Scientist: The target is a helix-turn-helix family protein from Carnobacterium, with this sequence: MKKQLIVGEMIDYFLQQQKMTRKHLGELLGKSESAVSKWISGANTPLAKDLAIMSEIFNVDIETLMYGFPSEENKLNFDQINTVAAHMANTNKKLSKEDIENINHYIDFIISQKEQKD

The starting design is a 74-residue minibinder: SDDEEERELRGLQKAVDFRLAVLAGDEEGMEEVVEAFVDADYSDDETDRLTANLTPRESFIFFRARKRVRARRQ

Predicted structure:
């Protein structure tokens, strides 16, 4: 089973999430903005030392930084997904903010139940 | 205003639609929702608010899809 290295996409994602520029990340690592851009494009791969520092900067483990977020176990039964979809279709024009919050909490609950299997 | 609230509610509902597509593994549905986000012309700040309930994994999938859609539109 091969994991795909996607570190460039992960750096780009975390920069956007933290509203940090490529230049600023470069300054923190002692690298040029161009060096960071080459990591993001996939032209170059960061050194292990750079990954360790970025792991601290982004507050994410190195494995996630290299390979992305692990998949949750997504074996939802078809009925659970269809129940949520049918509820939304029935009220989609009139959903309140509270309705949306409740649906999001239900989705979160479904996701957490699958993770507990391990 | 009522128009701003309705626009925000529509965006929040699109974010839920995205989450359901991810749960179902529906890549075409994911792309369709993200296209609707981009075509609705939400600002980056609006998008951040509207997608704040996504898990980190869902957020990354959304980010990647939005990047693809924006590239196609430009």
């Amino acid at each position: 089973m091969k994991k795909q290295l996607i570190v460039g996409e992960m750096i780009d994602y975390f920069l956007q999430q933290q509203k940090m520029t490529r230049k600023h990340l470069g300054e923190l690592l002692g690298k040029s903005e161009s060096a960071v851009s080459k990591w993001i494009s996939g032209a170059n791969t960061p050194l292990a030392k750079d990954l360790a520092i970025m792991s601290e900067i982004f507050n994410v483990d190195i494995e996630t930084l290299m390979y992305g977020f692990p998949s949750e176990e997504n074996k939802l039964n078809f009925d659970q997904i269809n129940t949520v979809a049918a509820h939304m279709a029935n009220t989609n024009k009139k959903l309140s903010k509270e309705d949306i919050e409740n649906i999001n909490h239900y989705i979160d609950f479904i996701i957490s139940q699958k993770e507990q299997k391990d | 205003s009522d128009d701003e609230e309705e626009r925000e509610l529509r965006g929040l509902q699109k974010a839920v639609d995205f989450r359901l597509a991810v749960l179902a593994g529906d890549e075409e549905g994911m792309e369709e929702v993200v296209e609707a986000f981009v075509d609705a012309d939400y600002s980056d700040d609006e998008t951040d608010r509207l997608t704040a309930n996504l898990t980190p994994r869902e957020s990354f999938i959304f980010f990647r899809a939005r990047k693809r859609v924006r590239a196609r539109r430009q």

Where do they meet?

Colleague: Binder helix 1 lays L12, V16, L20 and L23 against a hydrophobic target surface that includes V84, M88, I100 and I107. On binder helix 4, S59, F60 and F63 gather around target Y13, while binder R57 reaches the target loop that runs from F69 through E73. However plausible they seem, all the structures and binding effects here are computed, not measured.

Scientist: What comes of S to Y at position 59 of the binder, with F to L at position 63?

Colleague: Predicted affinity falls. Binder S59 donates or accepts a hydrogen bond with target Y13, whereas tyrosine only grazes Y13 and Q17. Leucine at 63 still touches target Y13 but no longer reaches D12 or Q16. Either replacement could be responsible, and the starting sequence remains the working design.

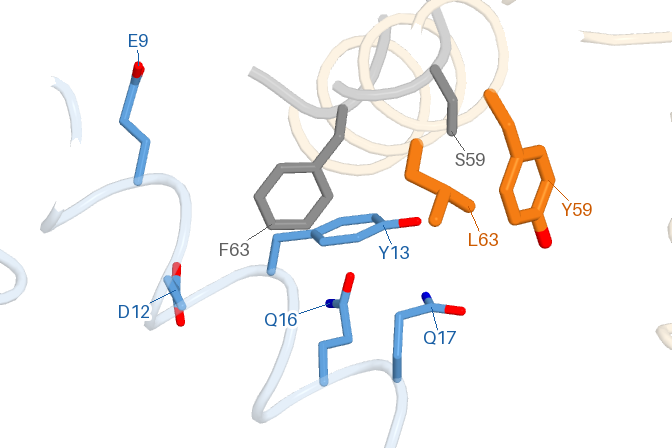
S to Y at position 59 and F to L at position 63 near target D12, Y13, Q16 and Q17, with old side chains gray, new ones orange and target residues blue. Here and below, any dashes link polar atoms that lie close in one sampled model; a bond that most other predictions lack is treated as absent in the text.

Scientist: And L to P at position 20, with F to I at position 63?

Colleague: Predicted affinity is far lower. Binder L20 normally rests on target V84 and I107, but this design cannot be placed reliably, so its contacts are unknown. Proline may disrupt helix 1, though losing the ring at 63 could also contribute.

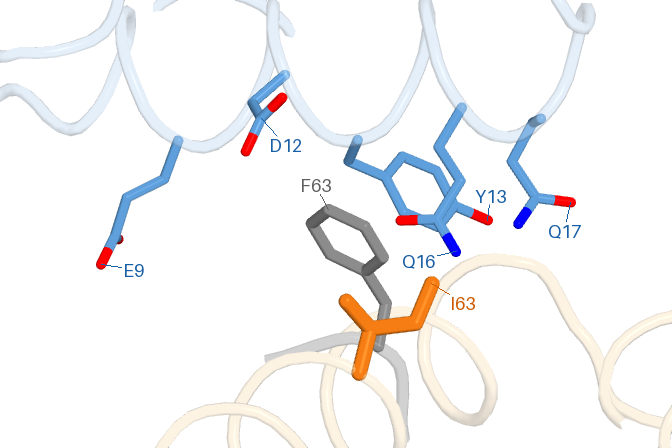
F to I at position 63, beside target D12, Y13 and Q16.

Scientist: How about L to A at position 9 and R to Q at position 57?

Colleague: Predicted affinity decreases. Alanine gives up the leucine's packing against target K97 and only brushes I100. Glutamine stays on target F69 but loses the arginine's contact with S71 and its salt bridge to E72. Both helices lose contacts, so the cost may be shared.

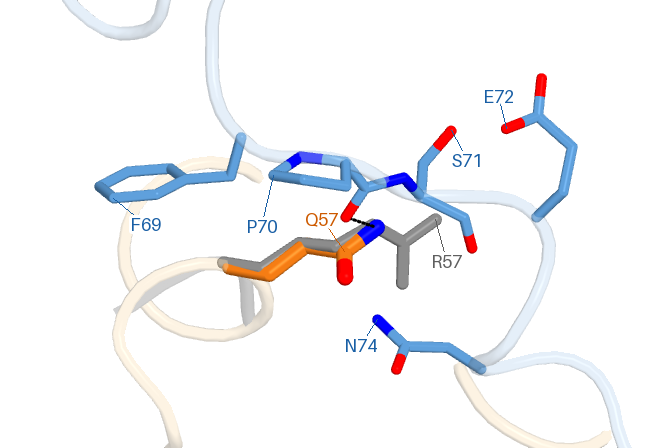
R to Q at position 57, with target F69, S71 and E72.

Scientist: What about R to V at position 19 and L to Q at position 23?

Colleague: Predicted affinity falls sharply. In the working design, R19 bonds to target N104 and D108, and binder L23 sits against target L76, I107 and I111. The new design has no dependable modelled arrangement, but valine cannot make those polar bonds, and glutamine probably suits the hydrophobic patch poorly.

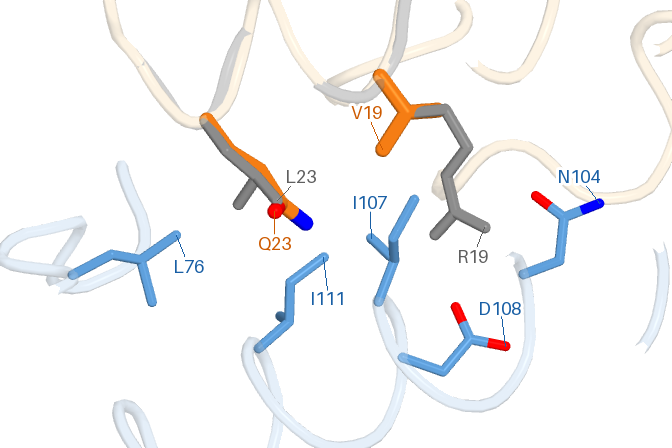
R to V at position 19 and L to Q at position 23, overlaid on the earlier design's pose near target L76, N104, I107, D108 and I111.

Scientist: What does R to Y at position 57 do?

Colleague: Predicted affinity rises, and this becomes the working design. The salt bridge to target E72 goes, but tyrosine lies along the target loop from F69 to E73 and hydrogen-bonds to S71 and E73. Binder T55 also gains a hydrogen bond to target E72. A broad ring with a polar tip seems to fit this loop better than a flexible, charged chain.

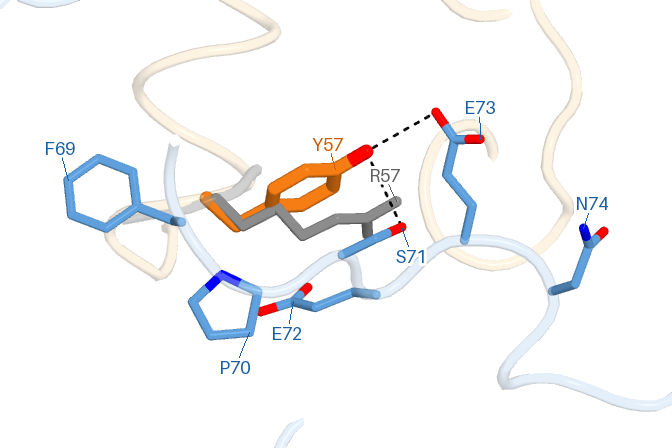
R to Y at position 57, along target F69 through N74.

Scientist: Then Q to E at position 13, with Y to E at position 57?

Colleague: Predicted affinity is lower. Glutamate at 13 adds a hydrogen bond to the backbone of target L95, but glutamate at 57 makes no lasting contact, and the binder shifts. Losing the ring and bringing negative charge toward target E72 and E73 is a plausible cause.

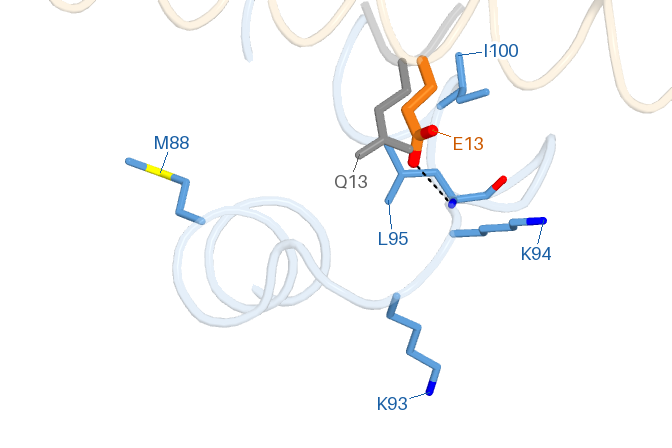
Q to E at position 13, near target K94, L95 and I100.

Scientist: How do E to Y at position 58 and S to I at position 59 fare?

Colleague: There is a large decrease in predicted affinity. Tyrosine keeps the contact with target E72 and removes a like-charge pairing, which ought to help. Isoleucine touches target Y13 but cannot hydrogen-bond as serine does. That points toward position 59, without isolating it.

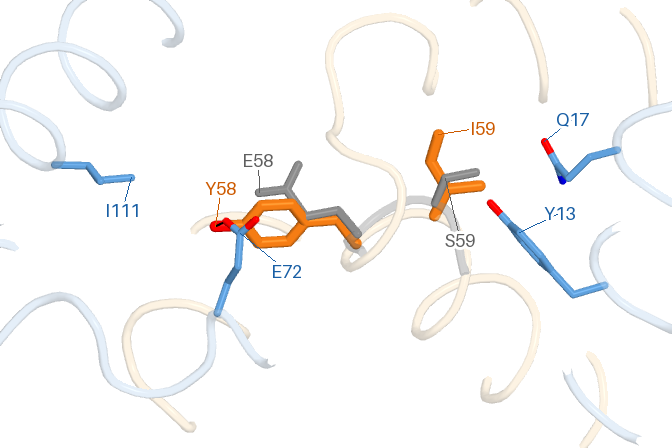
E to Y at position 58 and S to I at position 59, with target Y13, Q17 and E72.

Scientist: And F to W at position 63?

Colleague: Predicted affinity is about the same, so the working design keeps phenylalanine. Tryptophan covers the same target residues, D12, Y13 and Q16, although binder S59 loses its hydrogen bond. There appears to be room for a larger ring, but no net benefit.

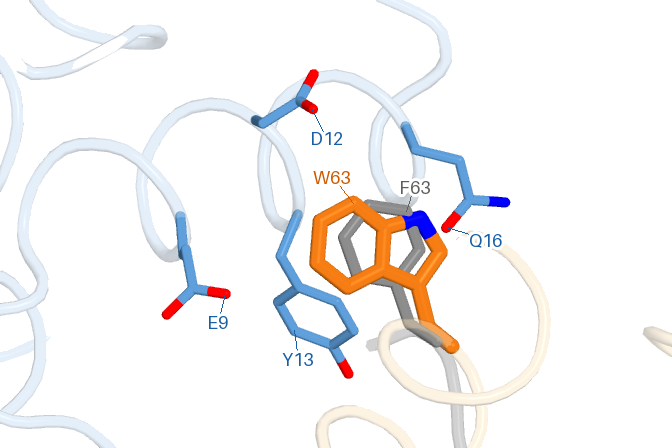
F to W at position 63, against target D12, Y13 and Q16.

Scientist: What follows from D to Y at position 48 and Y to T at position 57?

Colleague: Predicted affinity falls steeply. Binder D48's salt bridge to target K19 disappears, as does the ring's packing along the target loop. Neither new side chain holds a contact, and the binder moves. The two losses cannot be weighed separately here.

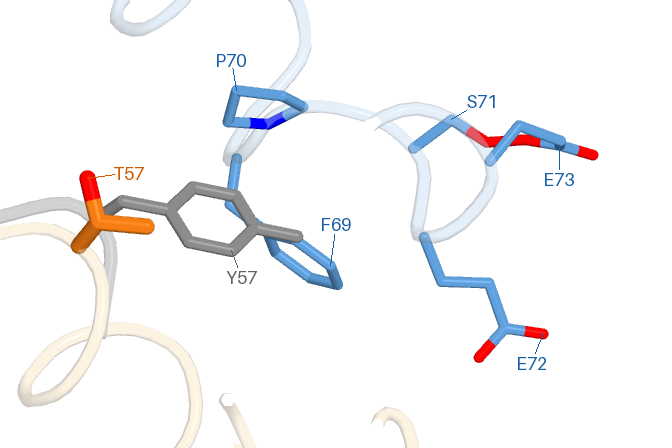
Y to T at position 57, beside target F69 through E73.

Scientist: What about Y to R at position 57, with F to S at position 63?

Colleague: This design's predicted affinity is much lower. Arginine touches only target F69, without recovering its original salt bridge. Serine at 63 hydrogen-bonds to target Q16 but packs only against Y13. Removing aromatic surface at both sites probably outweighs the new bond.

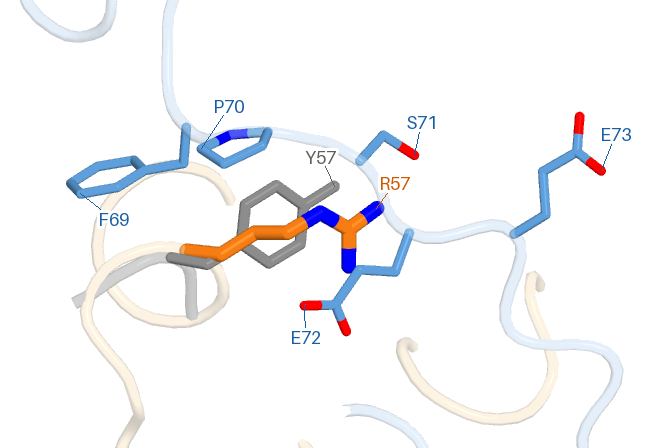
Y to R at position 57, with target F69 through E73.

Scientist: And L to V at position 20, with Y to D at position 57?

Colleague: Predicted affinity decreases greatly. Valine keeps target V84 but trades I107 for M88. Aspartate retains only target F69, and binder T55 lets go of target E72. A short acid is probably a poor match for this acidic loop, though valine may share the blame.

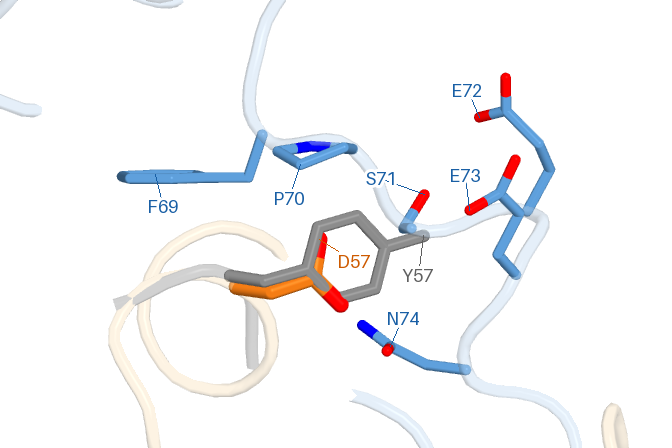
Y to D at position 57, near target F69 through N74.

Scientist: What does T to N at position 55 do?

Colleague: Predicted affinity falls. In this binder loop, asparagine preserves the hydrogen bond to target E72 but not threonine's packing against it. Binder Y57 also loses its bond to target E73. Threonine's compact, branched shape may help seat this part of the interface.

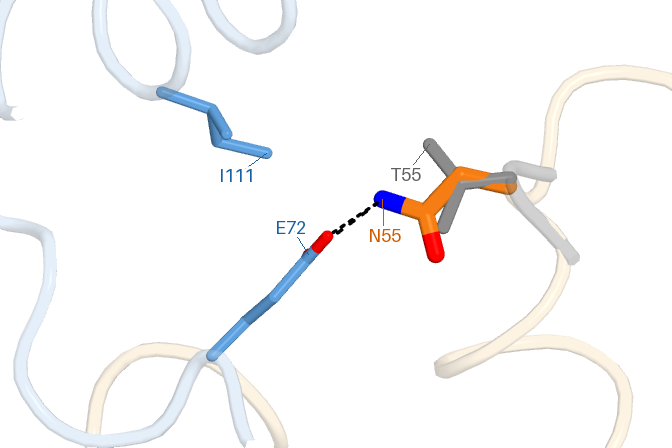
T to N at position 55, with target E72 and I111.

Scientist: How about Q to E at position 13 and N to P at position 53?

Colleague: Predicted affinity increases, and both replacements enter the working design. Glutamate keeps the contact with target L95 and adds I100. Proline rests on target N104 as asparagine does, and may stiffen the binder loop. Neither is tested alone, but the gain suggests that the earlier design with this glutamate suffers mainly from its change at 57.

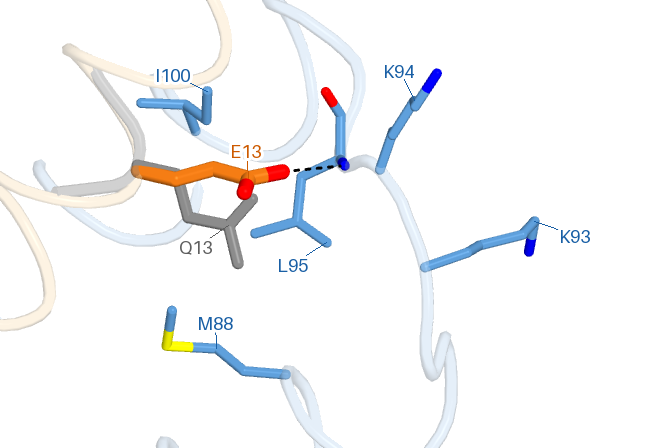
Q to E at position 13, beside target M88, L95 and I100.

Scientist: Then E to I at position 13, with Y to V at position 57?

Colleague: Predicted affinity is far lower. Isoleucine touches target L95 and I100 just as glutamate does. Valine, however, reaches only F69 of the target loop, and binder T55 again loses target E72. The missing tyrosine is the likelier cause.

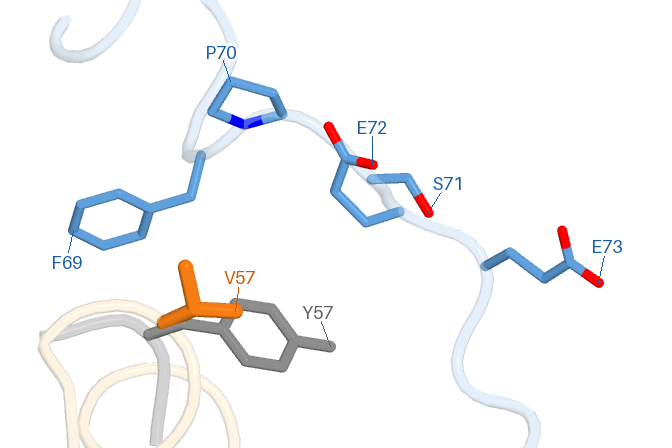
Y to V at position 57, along target F69 through E73.

Scientist: What comes of R to K at position 10 and E to Q at position 58?

Colleague: Predicted affinity is higher, and the working design takes both. Binder R10 bonds to the backbone of target L95 but lies close to the positive K94, whereas lysine makes no persistent contact. At 58, glutamine turns a like-charge pairing with target E72 into a hydrogen bond. Either or both may help by easing repulsion.

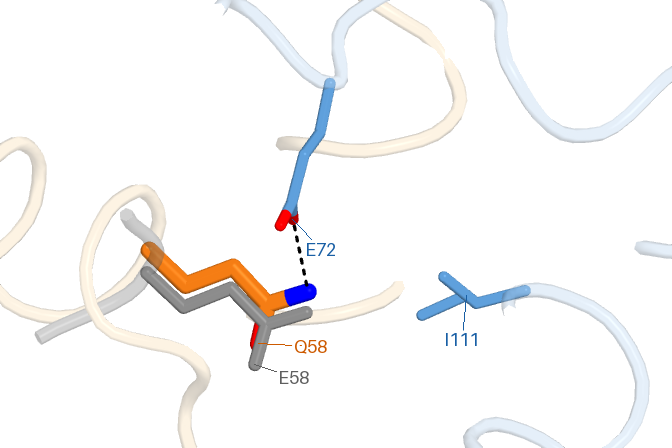
E to Q at position 58, with target E72 and I111.

Scientist: And D to E at position 44, with S to D at position 59?

Colleague: Predicted affinity falls a long way. Neither residue at 44 engages the target. Aspartate at 59 hydrogen-bonds to target Y13, as serine does, and adds Q17, so the local contacts do not explain the fall. Partly burying a charge may cost more than those bonds repay.

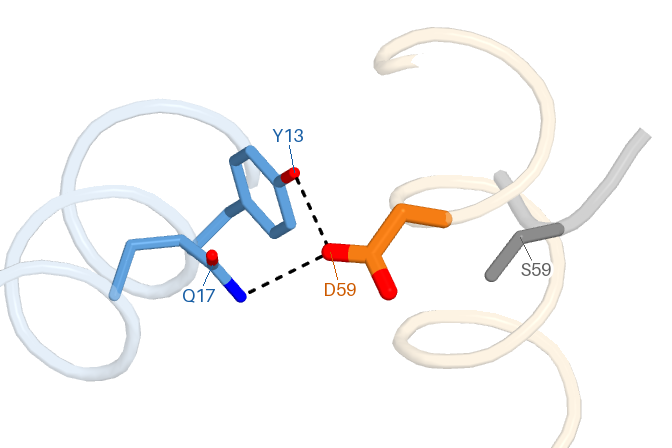
S to D at position 59, near target Y13 and Q17.

Scientist: What about A to M at position 15 and L to A at position 50?

Colleague: Predicted affinity is essentially unchanged, and neither replacement is kept. These positions, in binder helices 1 and 3, have no stable contact with the target before or after, which probably explains their tolerance.

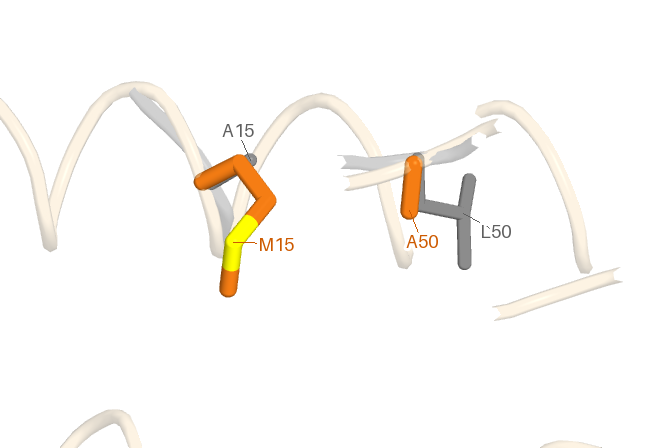
A to M at position 15 and L to A at position 50, with no target residue near enough to show.

Scientist: How do S to D at position 59 and I to L at position 61 fare?

Colleague: Predicted affinity decreases sharply. Position 61 holds no target contact with either side chain, while aspartate again bonds to target Y13 and Q17. The same result with a different partner replacement strengthens the inference that aspartate is unwelcome at 59, despite its extra bond.

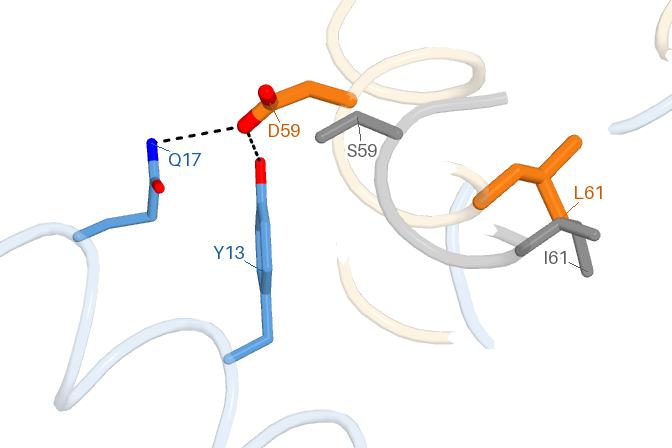
S to D at position 59 and I to L at position 61, with target Y13 and Q17.

Scientist: Which design is best overall?

Colleague: The working design, whose predicted affinity is far higher than at the start. It carries R to K at position 10, Q to E at position 13, N to P at position 53, R to Y at position 57 and E to Q at position 58.

Its sequence is: SDDEEERELKGLEKAVDFRLAVLAGDEEGMEEVVEAFVDADYSDDETDRLTAPLTPYQSFIFFRARKRVRARRQ

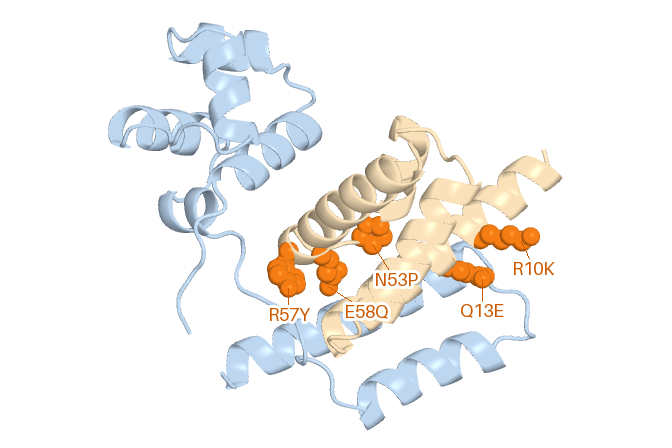
The whole final complex, with the target pale blue, the binder pale orange and the side chains that differ from the start as orange spheres.

Scientist: So what does this target want from a binder?

Colleague: Along the target loop from F69 to E73, the predictions favor tyrosine at binder position 57, the only gain traced to a single replacement, supported by threonine at 55. Around target Y13, they favor a small, neutral hydrogen-bonding serine at binder position 59 and an aromatic ring at 63. Binder F60 packs extensively there too, though it is never varied.

On helix 1, the favored design keeps hydrophobic residues at 9, 12, 16, 20 and 23, with arginine at 19 paired to target D108. Glutamate at 13 with proline at 53, and lysine at 10 with glutamine at 58, are supported only as pairs.

The predictions argue against short or acidic residues at 57, and against aspartate or bulky residues at 59. More tentatively, they discourage proline within helix 1, polar residues on its hydrophobic face, and like charges facing target E72 or K94.